# Reading a nanobody interface on a DUF1579 protein

The target is a DUF1579 domain-containing protein from Sphingomonadaceae: MIRHSTPCIFALAAMLSLFPAAAQEAEQPPAPPAQPGCEGLAYRAFDFWIGDWEVRTPDGQLAGTNSIQPINGGCALLERYSQGGNPAGQSYNFYDPVREIWTQLWLSPGVIIRIEGPIAEPGTLTLAGTITYTNQPAPRAFTGRWTLQEDGTVLQEFWEQDPGSGEWTNWFTGIYIRSD

The starting binder is a nanobody: QVQLQESGGGLVQAGGSLRLSCAASGRTDSIFVMGWFRQAPGKEREFVAAIRLLFNTTKYVDSVKGRFTISRDNSKNTVYLEMNSLKPEDTAVYYCGAGLTMGKKEDRLDYYDYWGQGTQVTVSS

Folding the sequences together gives this model.
């Protein structure tokens, strides 16, 4: 039933009309309560990676540039990796306070990385899980480690396990040098 | 599903230069490593240089460091091998290979899933 107007038109609306305009115009909803922030020390364990970086191999070759910035009020870090000025991959990085672990999900054309791990030492984060190449039949074991260096650079080391031999090989080693 | 075509080989005097090209076609979005190998008569195919495409990083066999440069042109799905200061011992058939996964095994033959037909490089003394 549509409510057009009135009562309209009279006093019986008095019971309803005594309140109606006030309901629409008089009350702004109260501000929502402040939500619990992502502000505990565990949420800050990966903050050493925040920044804009050049990423170089140990022999000095430029692999690309990487921007890691907090999102969602510090609940997660967004990685945006570029090579030659073109976007080349992204990851979400976040602390799960229920499981007490950090997680990274990396996505790029043809590659999915899902790794996670507990916080052990300040300035270091080690995550383990899988890498999936979409052109291969099964995921492979994969680990990553980030280490804040004394000179302010960040060392990033990834390893992949060969599914046939079980051998672990270095997938990538990067030295992050601030460009901001 | 990946095809590789080498070009740019030929005859050159010692001390000279050549530039090899490897053009990839087909499912090129599945390629993560491209490499150059060479095979001299009576010898096994050996590693020369590789480039890992996700990170644009390179590796060389020691005997060619400082003389050879591997590079890529993303717009052409092409990898190059610039060979300077060529020596008679660089004489070989040069093969381009493509690998479908990333790893630090780019100097091993069994890591590559596709191969070109090869191009002859002959360095005369």
């Amino acid at each position: 039933m549509i409510r057009h107007s009135t009562p309209c038109i009279f006093a019986l609306a008095a019971m309803l009309s005594l309140f109606p305009a006030a309901a629409q115009e008089a009350e702004q909803p109260p501000a929502p309560p402040a939500q619990p922030g992502c502000e505990g020390l565990a949420y800050r364990a990966f903050d050493f990676w925040i920044g804009d970086w050049e990423v170089r191999t140990p022999d000095g070759q430029l692999a690309g540039t990487n921007s890691i910035q907090p999102i969602n009020g510090g609940c997660a870090l967004l990685e945006r990796y570029s090579q030659g000025g073109n976007p080349a991959g992204q990851s979400y990085n976040f602390y799960d306070p229920v499981r007490e672990i950090w997680t990274q999900l990396w996505l790029s054309p043809g590659v999915i990385i899902r790794i996670e791990g507990p916080i052990a030492e300040p300035g270091t984060l080690t995550l383990a899980g899988t890498i999936t190449y979409t052109n291969q039949p099964a995921p492979r074991a994969f680990t990553g480690r980030w280490t804040l260096q004394e000179d302010g650079t960040v060392l990033q080391e990834f390893w992949e396990q060969d599914p046939g031999s079980g051998e672990w090989t270095n997938w990538f080693t990067g030295i992050y040098i601030r460009s901001d | 599903q990946v095809q590789l075509q080498e070009s740019g080989g030929g005859l050159v005097q010692a001390g000279g230069s050549l530039r090899l090209s490897c053009a990839a076609s087909g499912r090129t979005d599945s390629i993560f490593v491209m490499g150059w190998f060479r095979q001299a008569p009576g010898k096994e195919r050996e590693f020369v240089a590789a480039i890992r495409l996700l990170f644009n990083t390179t590796k060389y066999v020691d005997s060619v460091k400082g003389r050879f440069t591997i590079s890529r042109d993303n717009s052409k799905n092409t990898v190059y091998l610039e060979m300077n200061s060529l020596k008679p011992e660089d004489t070989a058939v040069y093969y381009c290979g493509a690998g479908l996964t990333m790893g630090k095994k780019e100097d091993r033959l069994d890591y590559y899933d596709y191969w070109g037909q090869g191009t002859q490089v002959t360095v005369s003394s």

The site lies mostly on the target's strands, where aromatic Tyr81, Tyr133, Trp171 and Phe172 are accompanied by polar and charged residues. Every structure and binding effect here is computed, not measured.

Numbering runs sequentially along each chain, without an antibody scheme. All replacements are in the binder. Each mutant is made from, and compared with, the current lead, the best design so far.

## CDR2 and the aromatic patch

Problem: Binder Phe55 packs against target Tyr81, Trp171 and Phe172, and Asn56 against target Gln83. What do F55Y and N56D do?

Solution: The calculation strongly disfavors them and finds no reliable pose. Burying a hydroxyl or a charge may be costly.

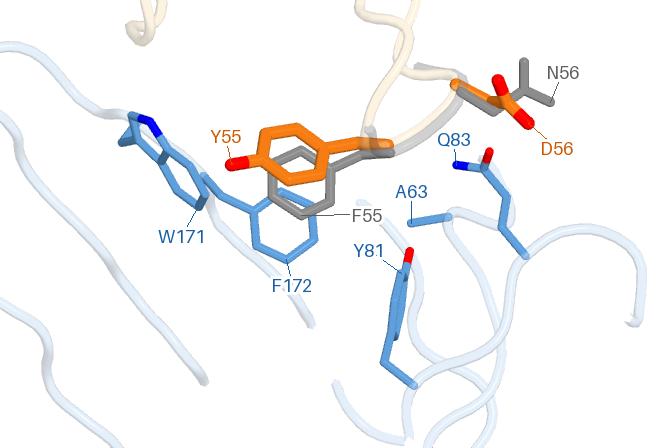
F55Y and N56D overlaid on the lead's pose near target Tyr81, Trp171 and Phe172, with old side chains gray, new ones orange and target residues blue. The close-ups each come from a single predicted structure, whose polar contacts are dashed; some don't hold up in repeat predictions, and the text doesn't count them.

Problem: Binder Leu53 and Leu54 make backbone hydrogen bonds to target Gln83, and Leu54 rests on target Trp171. How do L53P and L54Y fare?

Solution: Predicted binding is far weaker, with no settled pose. Proline removes a backbone NH and tyrosine adds bulk, either of which could disturb the loop.

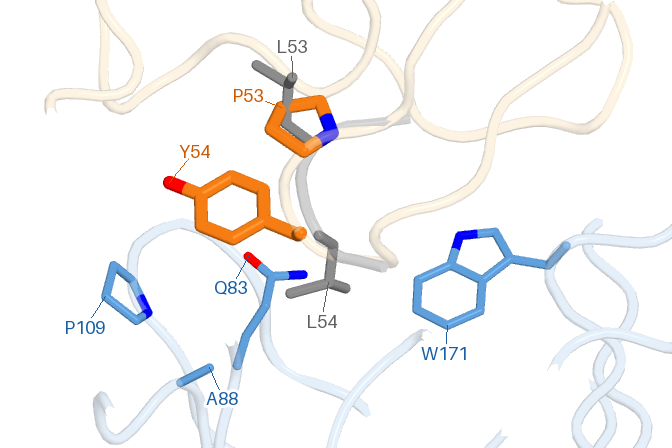
L53P and L54Y overlaid on the lead's pose near target Gln83 and Trp171.

## Across the three loops

Problem: Binder Thr57 touches the target's own Thr57 and Ala63. Binder Met102 lies against target Tyr133 and Trp171. What about T57I with M102F?

Solution: Predicted binding is about unchanged, so the lead stays. Ile57 trades target Ala63 for Phe172, while Phe102 loses packing on Tyr133 but gains a backbone hydrogen bond to Trp171. The exchanges may cancel.

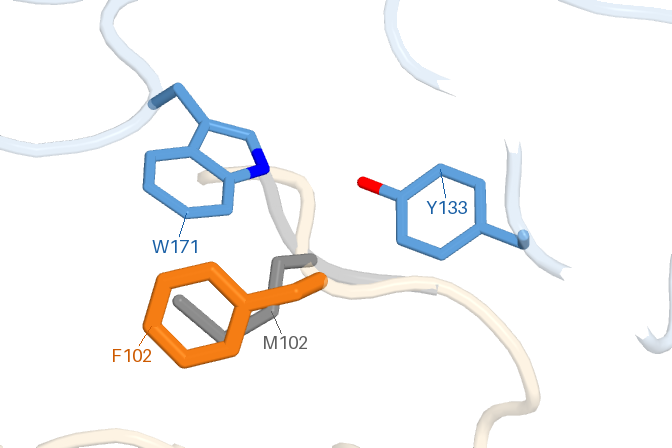
M102F beside target Tyr133 and Trp171.

Problem: Binder Ser30 contacts target Asn135, and Thr101 packs against target Tyr133 and Gln136. What follows from S30Y and T101W?

Solution: This mutant is heavily disfavored, and its placement is uncertain. Large rings may not fit where small side chains sat.

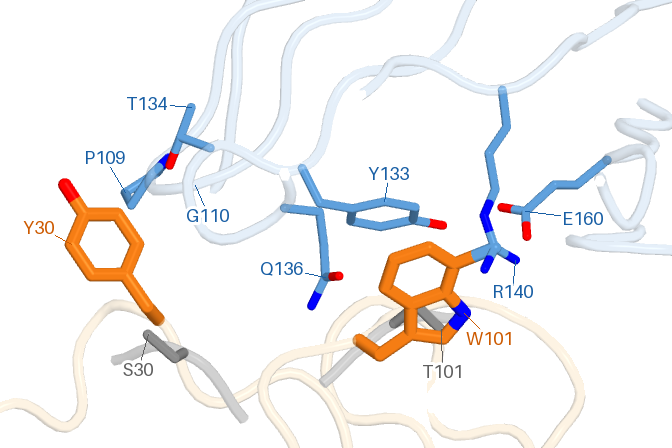
S30Y and T101W near target Tyr133, Gln136 and Arg140.

Problem: Binder Phe32 covers target Gly110, Val111 and Tyr133, while Thr58 hydrogen-bonds to target Gln61. How do F32I and T58D compare?

Solution: They are predicted to bind much more weakly, without a dependable pose. The loss of either the flat ring or the threonine hydroxyl could be responsible.

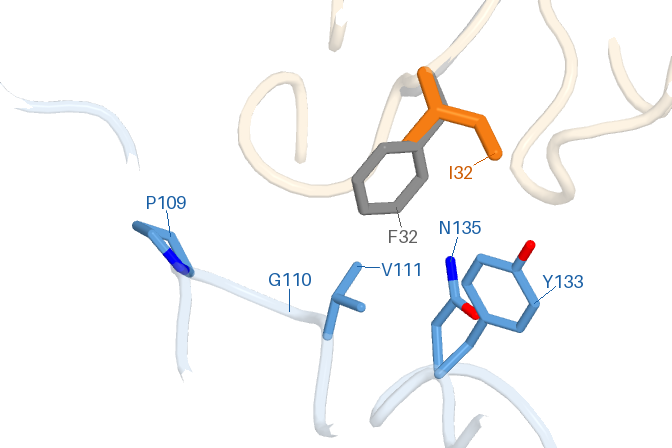
F32I overlaid on the lead's pose near target Gly110, Val111 and Tyr133.

Problem: Binder Leu54 touches target Trp171, and both it and Asn56 contact target Gln83. What happens with L54E and N56D?

Solution: Modelled binding falls sharply, and no convincing complex forms. Neighboring carboxylates probably suit this aromatic surface poorly.

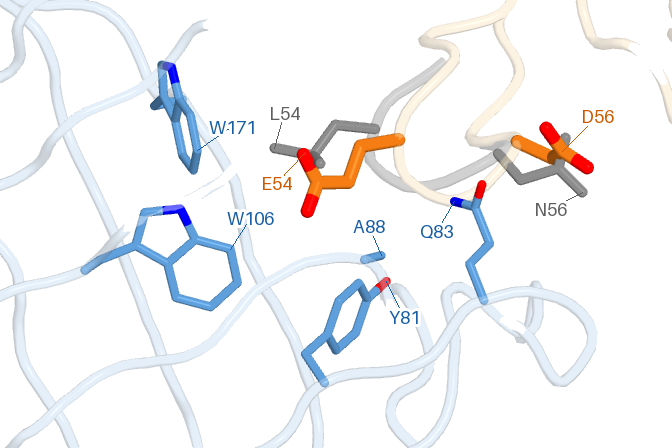
L54E and N56D overlaid on the lead's pose near target Tyr81, Gln83 and Trp171.

Problem: Binder Phe55 occupies the aromatic patch, and Leu100 makes a backbone hydrogen bond to target Asn135. What is the effect of F55N and L100I?

Solution: The pair is strongly disfavored and has no trustworthy pose. A small polar asparagine is likely a poor stand-in for the ring, though Ile100 may contribute.

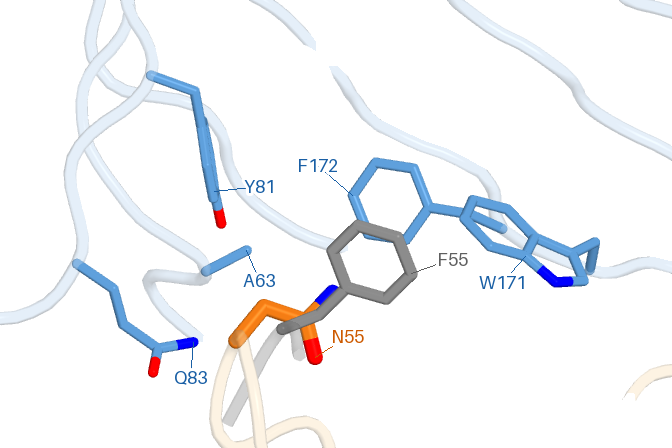
F55N overlaid on the lead's pose near target Tyr81, Trp171 and Phe172.

Problem: Binder Ser30 sits by target Asn135, and Phe55 spans target Tyr81, Trp171 and Phe172. Where do S30H and F55L land?

Solution: The mutant is predicted to bind more weakly. His30 adds a hydrogen bond to target Thr134, but Leu55 misses Tyr81 and binder Lys105 stops packing on target Thr169. Leucine may preserve the hydrophobic character without the reach.

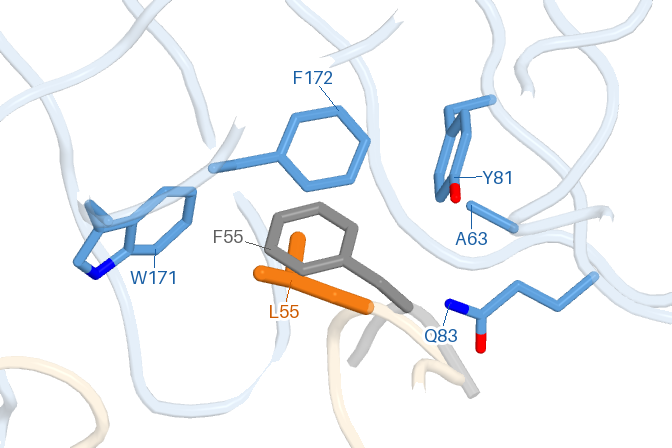
F55L among target Tyr81, Trp171 and Phe172.

## CDR1 and the CDR3 backbone

Problem: Binder Ser30 packs on target Asn135 and bonds to it through the backbone, while Gly99 has no lasting target contact. What do S30D and G99A bring?

Solution: The calculation favors this mutant, which becomes the current lead. Asp30 keeps serine's contacts and Ala99 makes no steady ones, but binder Lys104 gains a salt bridge to target Asp162. Alanine may steady CDR3, though neither replacement is tested alone.

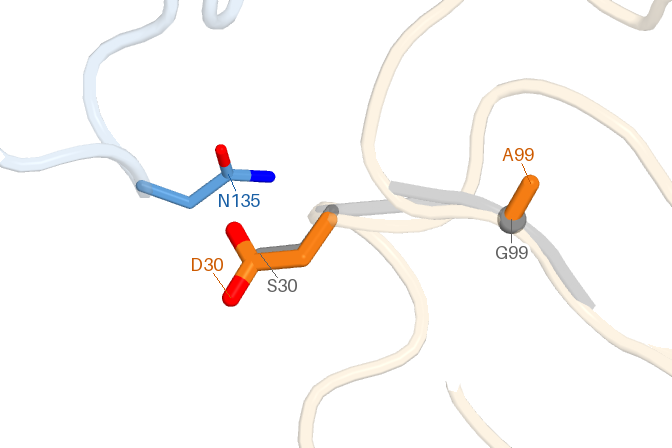
S30D and G99A, shown with target Asn135.

Problem: Binder Met102 packs on target Trp171 and bonds through its backbone to Tyr133. Gly103 grazes target Tyr133, Glu160 and Thr169. What comes of M102F with G103S?

Solution: Much weaker binding is predicted. Ser103 hydrogen-bonds to target Arg140 and Glu160, but binder Thr101 leaves Arg140 and the Lys104 salt bridge disappears. Since M102F appeared in a neutral pair earlier, suspicion falls on serine, which may distort a turn that needs glycine.

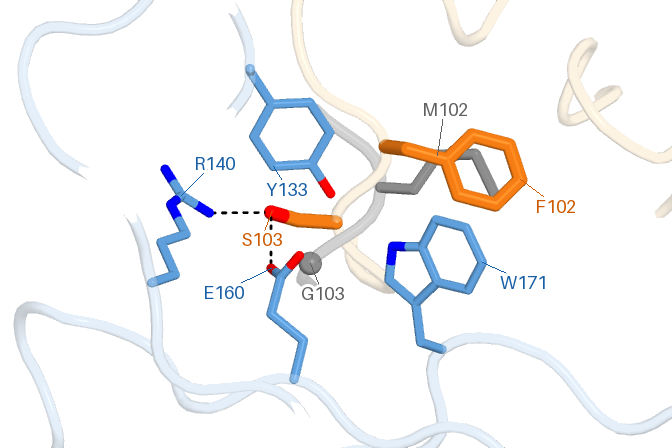
M102F and G103S near target Tyr133, Arg140, Glu160 and Trp171.

## Side chains around Trp171 and Tyr133

Problem: Binder Phe55 now packs against target Trp171 and Phe172, and Leu100 retains its backbone bond to target Asn135. How about F55N and L100N?

Solution: They are strongly disfavored, with the pose unresolved. F55N has now fared badly with different partners, suggesting that position 55 needs a hydrophobic group.

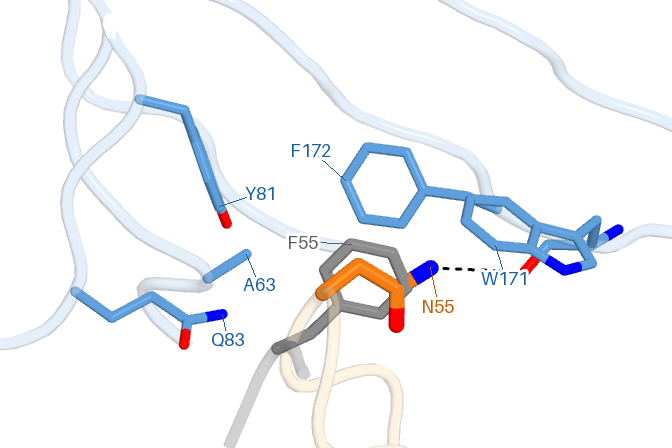
F55N near target Tyr81, Trp171 and Phe172.

Problem: Binder Asn56 leans on target Gln83, and Thr101 on target Tyr133, Gln136 and Arg140. What changes with N56H and T101F?

Solution: Expected binding is far weaker. His56 keeps Gln83, but Phe101 loses Gln136, and binder Leu54 lets go of Gln83 and Trp171. The larger rings may displace their loops, outweighing gains such as binder Lys105's salt bridge to target Asp162.

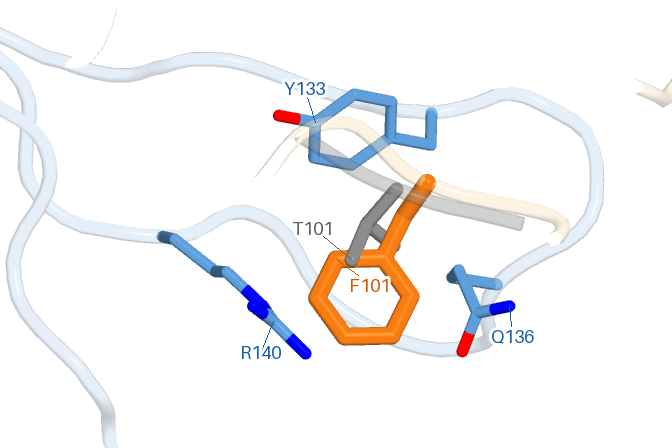
T101F beside target Tyr133, Gln136 and Arg140.

Problem: Binder Leu54 contacts target Gln83 and Trp171, while Thr101 meets target Tyr133, Gln136 and Arg140. What do L54Y and T101M give?

Solution: The calculation disfavors them heavily and yields no firm pose. Both side chains grow longer, so crowding at either position is plausible.

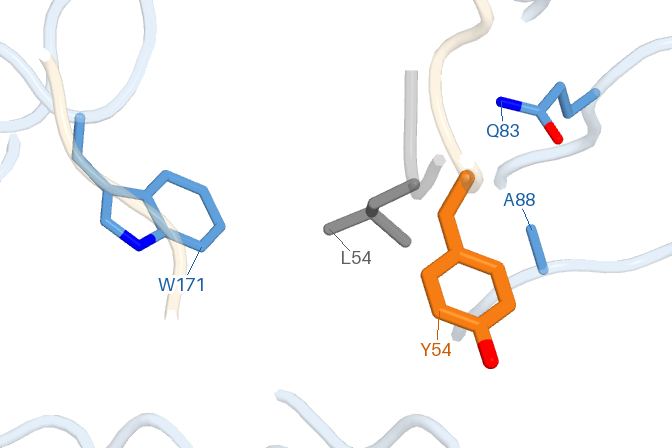
L54Y overlaid on the lead's pose near target Gln83 and Trp171.

Problem: Binder Leu54 rests on target Trp171, and the Leu100 backbone bonds to target Asn135. How does L54D with L100Q perform?

Solution: It is predicted to bind far more weakly. The pose shifts: Asp54 leaves Trp171 for a backbone bond to target Tyr81, Gln100 only brushes Asn135, and binder Phe32 loses Tyr133. Removing leucine's hydrophobic contact may let the binder slide.

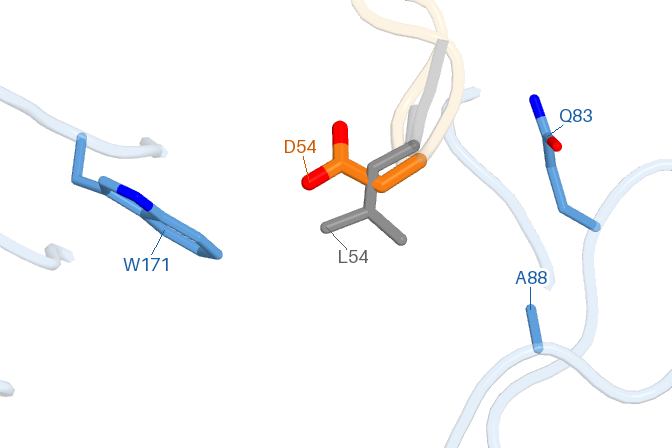
L54D near target Gln83 and Trp171.

Problem: Binder Thr101 packs against target Tyr133, Gln136 and Arg140, and Lys104 pairs with target Asp162. What results from T101I and K104G?

Solution: Tighter binding is predicted, making this the current lead. Ile101 keeps the same partners, and binder Met102 regains packing on Tyr133. Gly104 gives up the salt bridge and merely skims target Thr169, Asn170 and Trp171. Isoleucine's threonine-like branching with extra hydrophobic surface may help, as may glycine's flexibility.

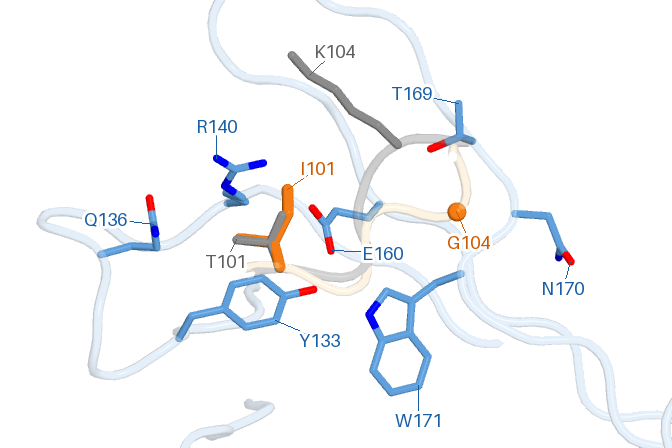
T101I and K104G near target Tyr133, Gln136, Arg140 and Asn170.

## CDR1 beside Gly110 and Val111

Problem: Binder Phe32 covers target Gly110, Val111 and Tyr133, and binder Thr57 touches target Thr57, Gln61 and Ala63. What do F32L and T57V do?

Solution: The calculation disfavors the pair. Leu32 loses Gly110, Val57 keeps only target Thr57, and binder Asp30 leaves target Asn135. New CDR2 backbone bonds apparently cannot offset the reduced packing.

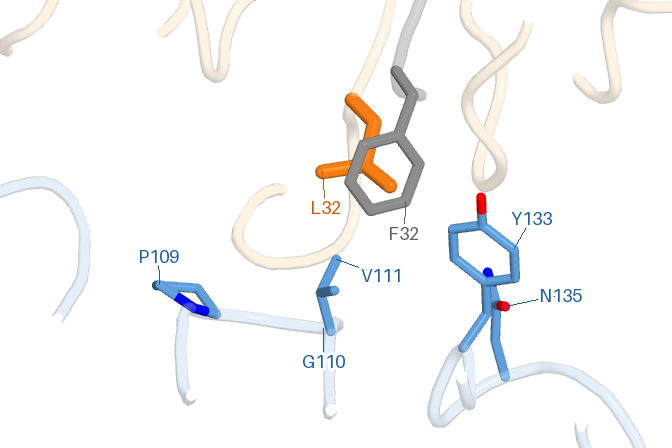
F32L near target Gly110, Val111 and Tyr133.

Problem: Binder Phe32 has those same partners, while Glu106 has no steady target contact. What about F32L with E106V?

Solution: Predicted binding is weaker, so the lead stands. Leu32 retains only target Tyr133, Val106 makes no lasting contact, and binder Arg52 loses its bond to target Trp171. The recurring loss suggests that leucine cannot cover what the ring does.

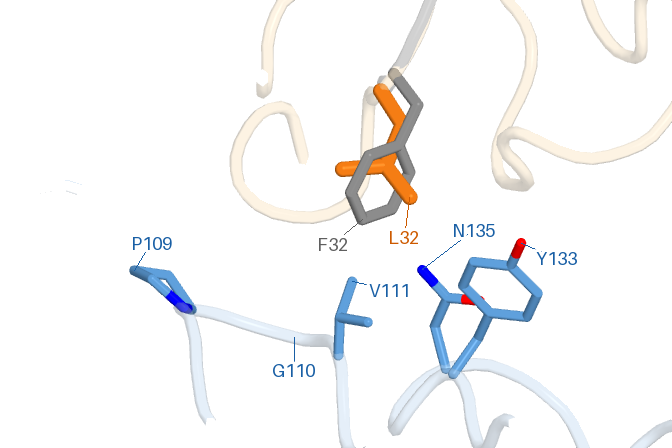
F32L beside target Val111, Tyr133 and Asn135.

## What this target wants

The best design carries S30D, G99A, T101I and K104G. It has a confidently modelled interface and is predicted to bind much more tightly than the start.

Its sequence is: QVQLQESGGGLVQAGGSLRLSCAASGRTDDIFVMGWFRQAPGKEREFVAAIRLLFNTTKYVDSVKGRFTISRDNSKNTVYLEMNSLKPEDTAVYYCGAALIMGGKEDRLDYYDYWGQGTQVTVSS

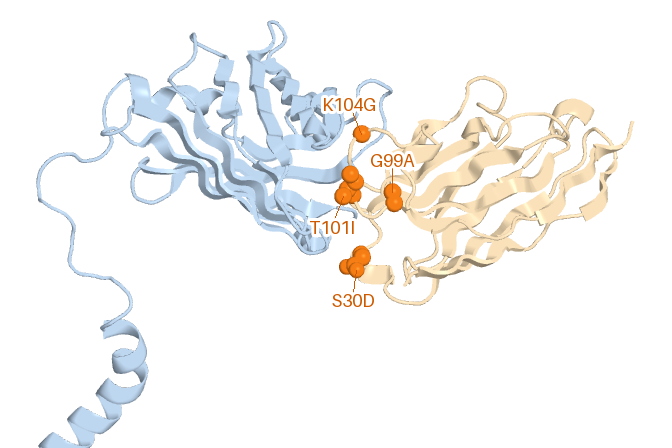
The final complex, with the target pale blue, the binder pale orange and side chains that differ from the start as orange spheres.

The predictions favor a hydrophobic core. Binder Phe55 and Leu54 sit at the Trp171 patch, Phe32 covers target Gly110, Val111 and Tyr133, and Met102 spans target Tyr133 and Trp171. Position 101 appears to suit a compact, branched side chain such as isoleucine.

Around that core, the favored design has binder Asp30 and the Leu100 backbone at target Asn135, Thr58 at target Gln61, and Arg52 at the Trp171 backbone. Binder Lys105 and Arg108 pair with target Asp162 and Glu167, respectively, and CDR3 has Ala99, Gly103 and Gly104.

The calculations argue against acids or tyrosine at binder position 54, polar groups or leucine at 55, aliphatic residues at 32, and rings or methionine at 101. Because replacements always came in pairs, these preferences remain inferences.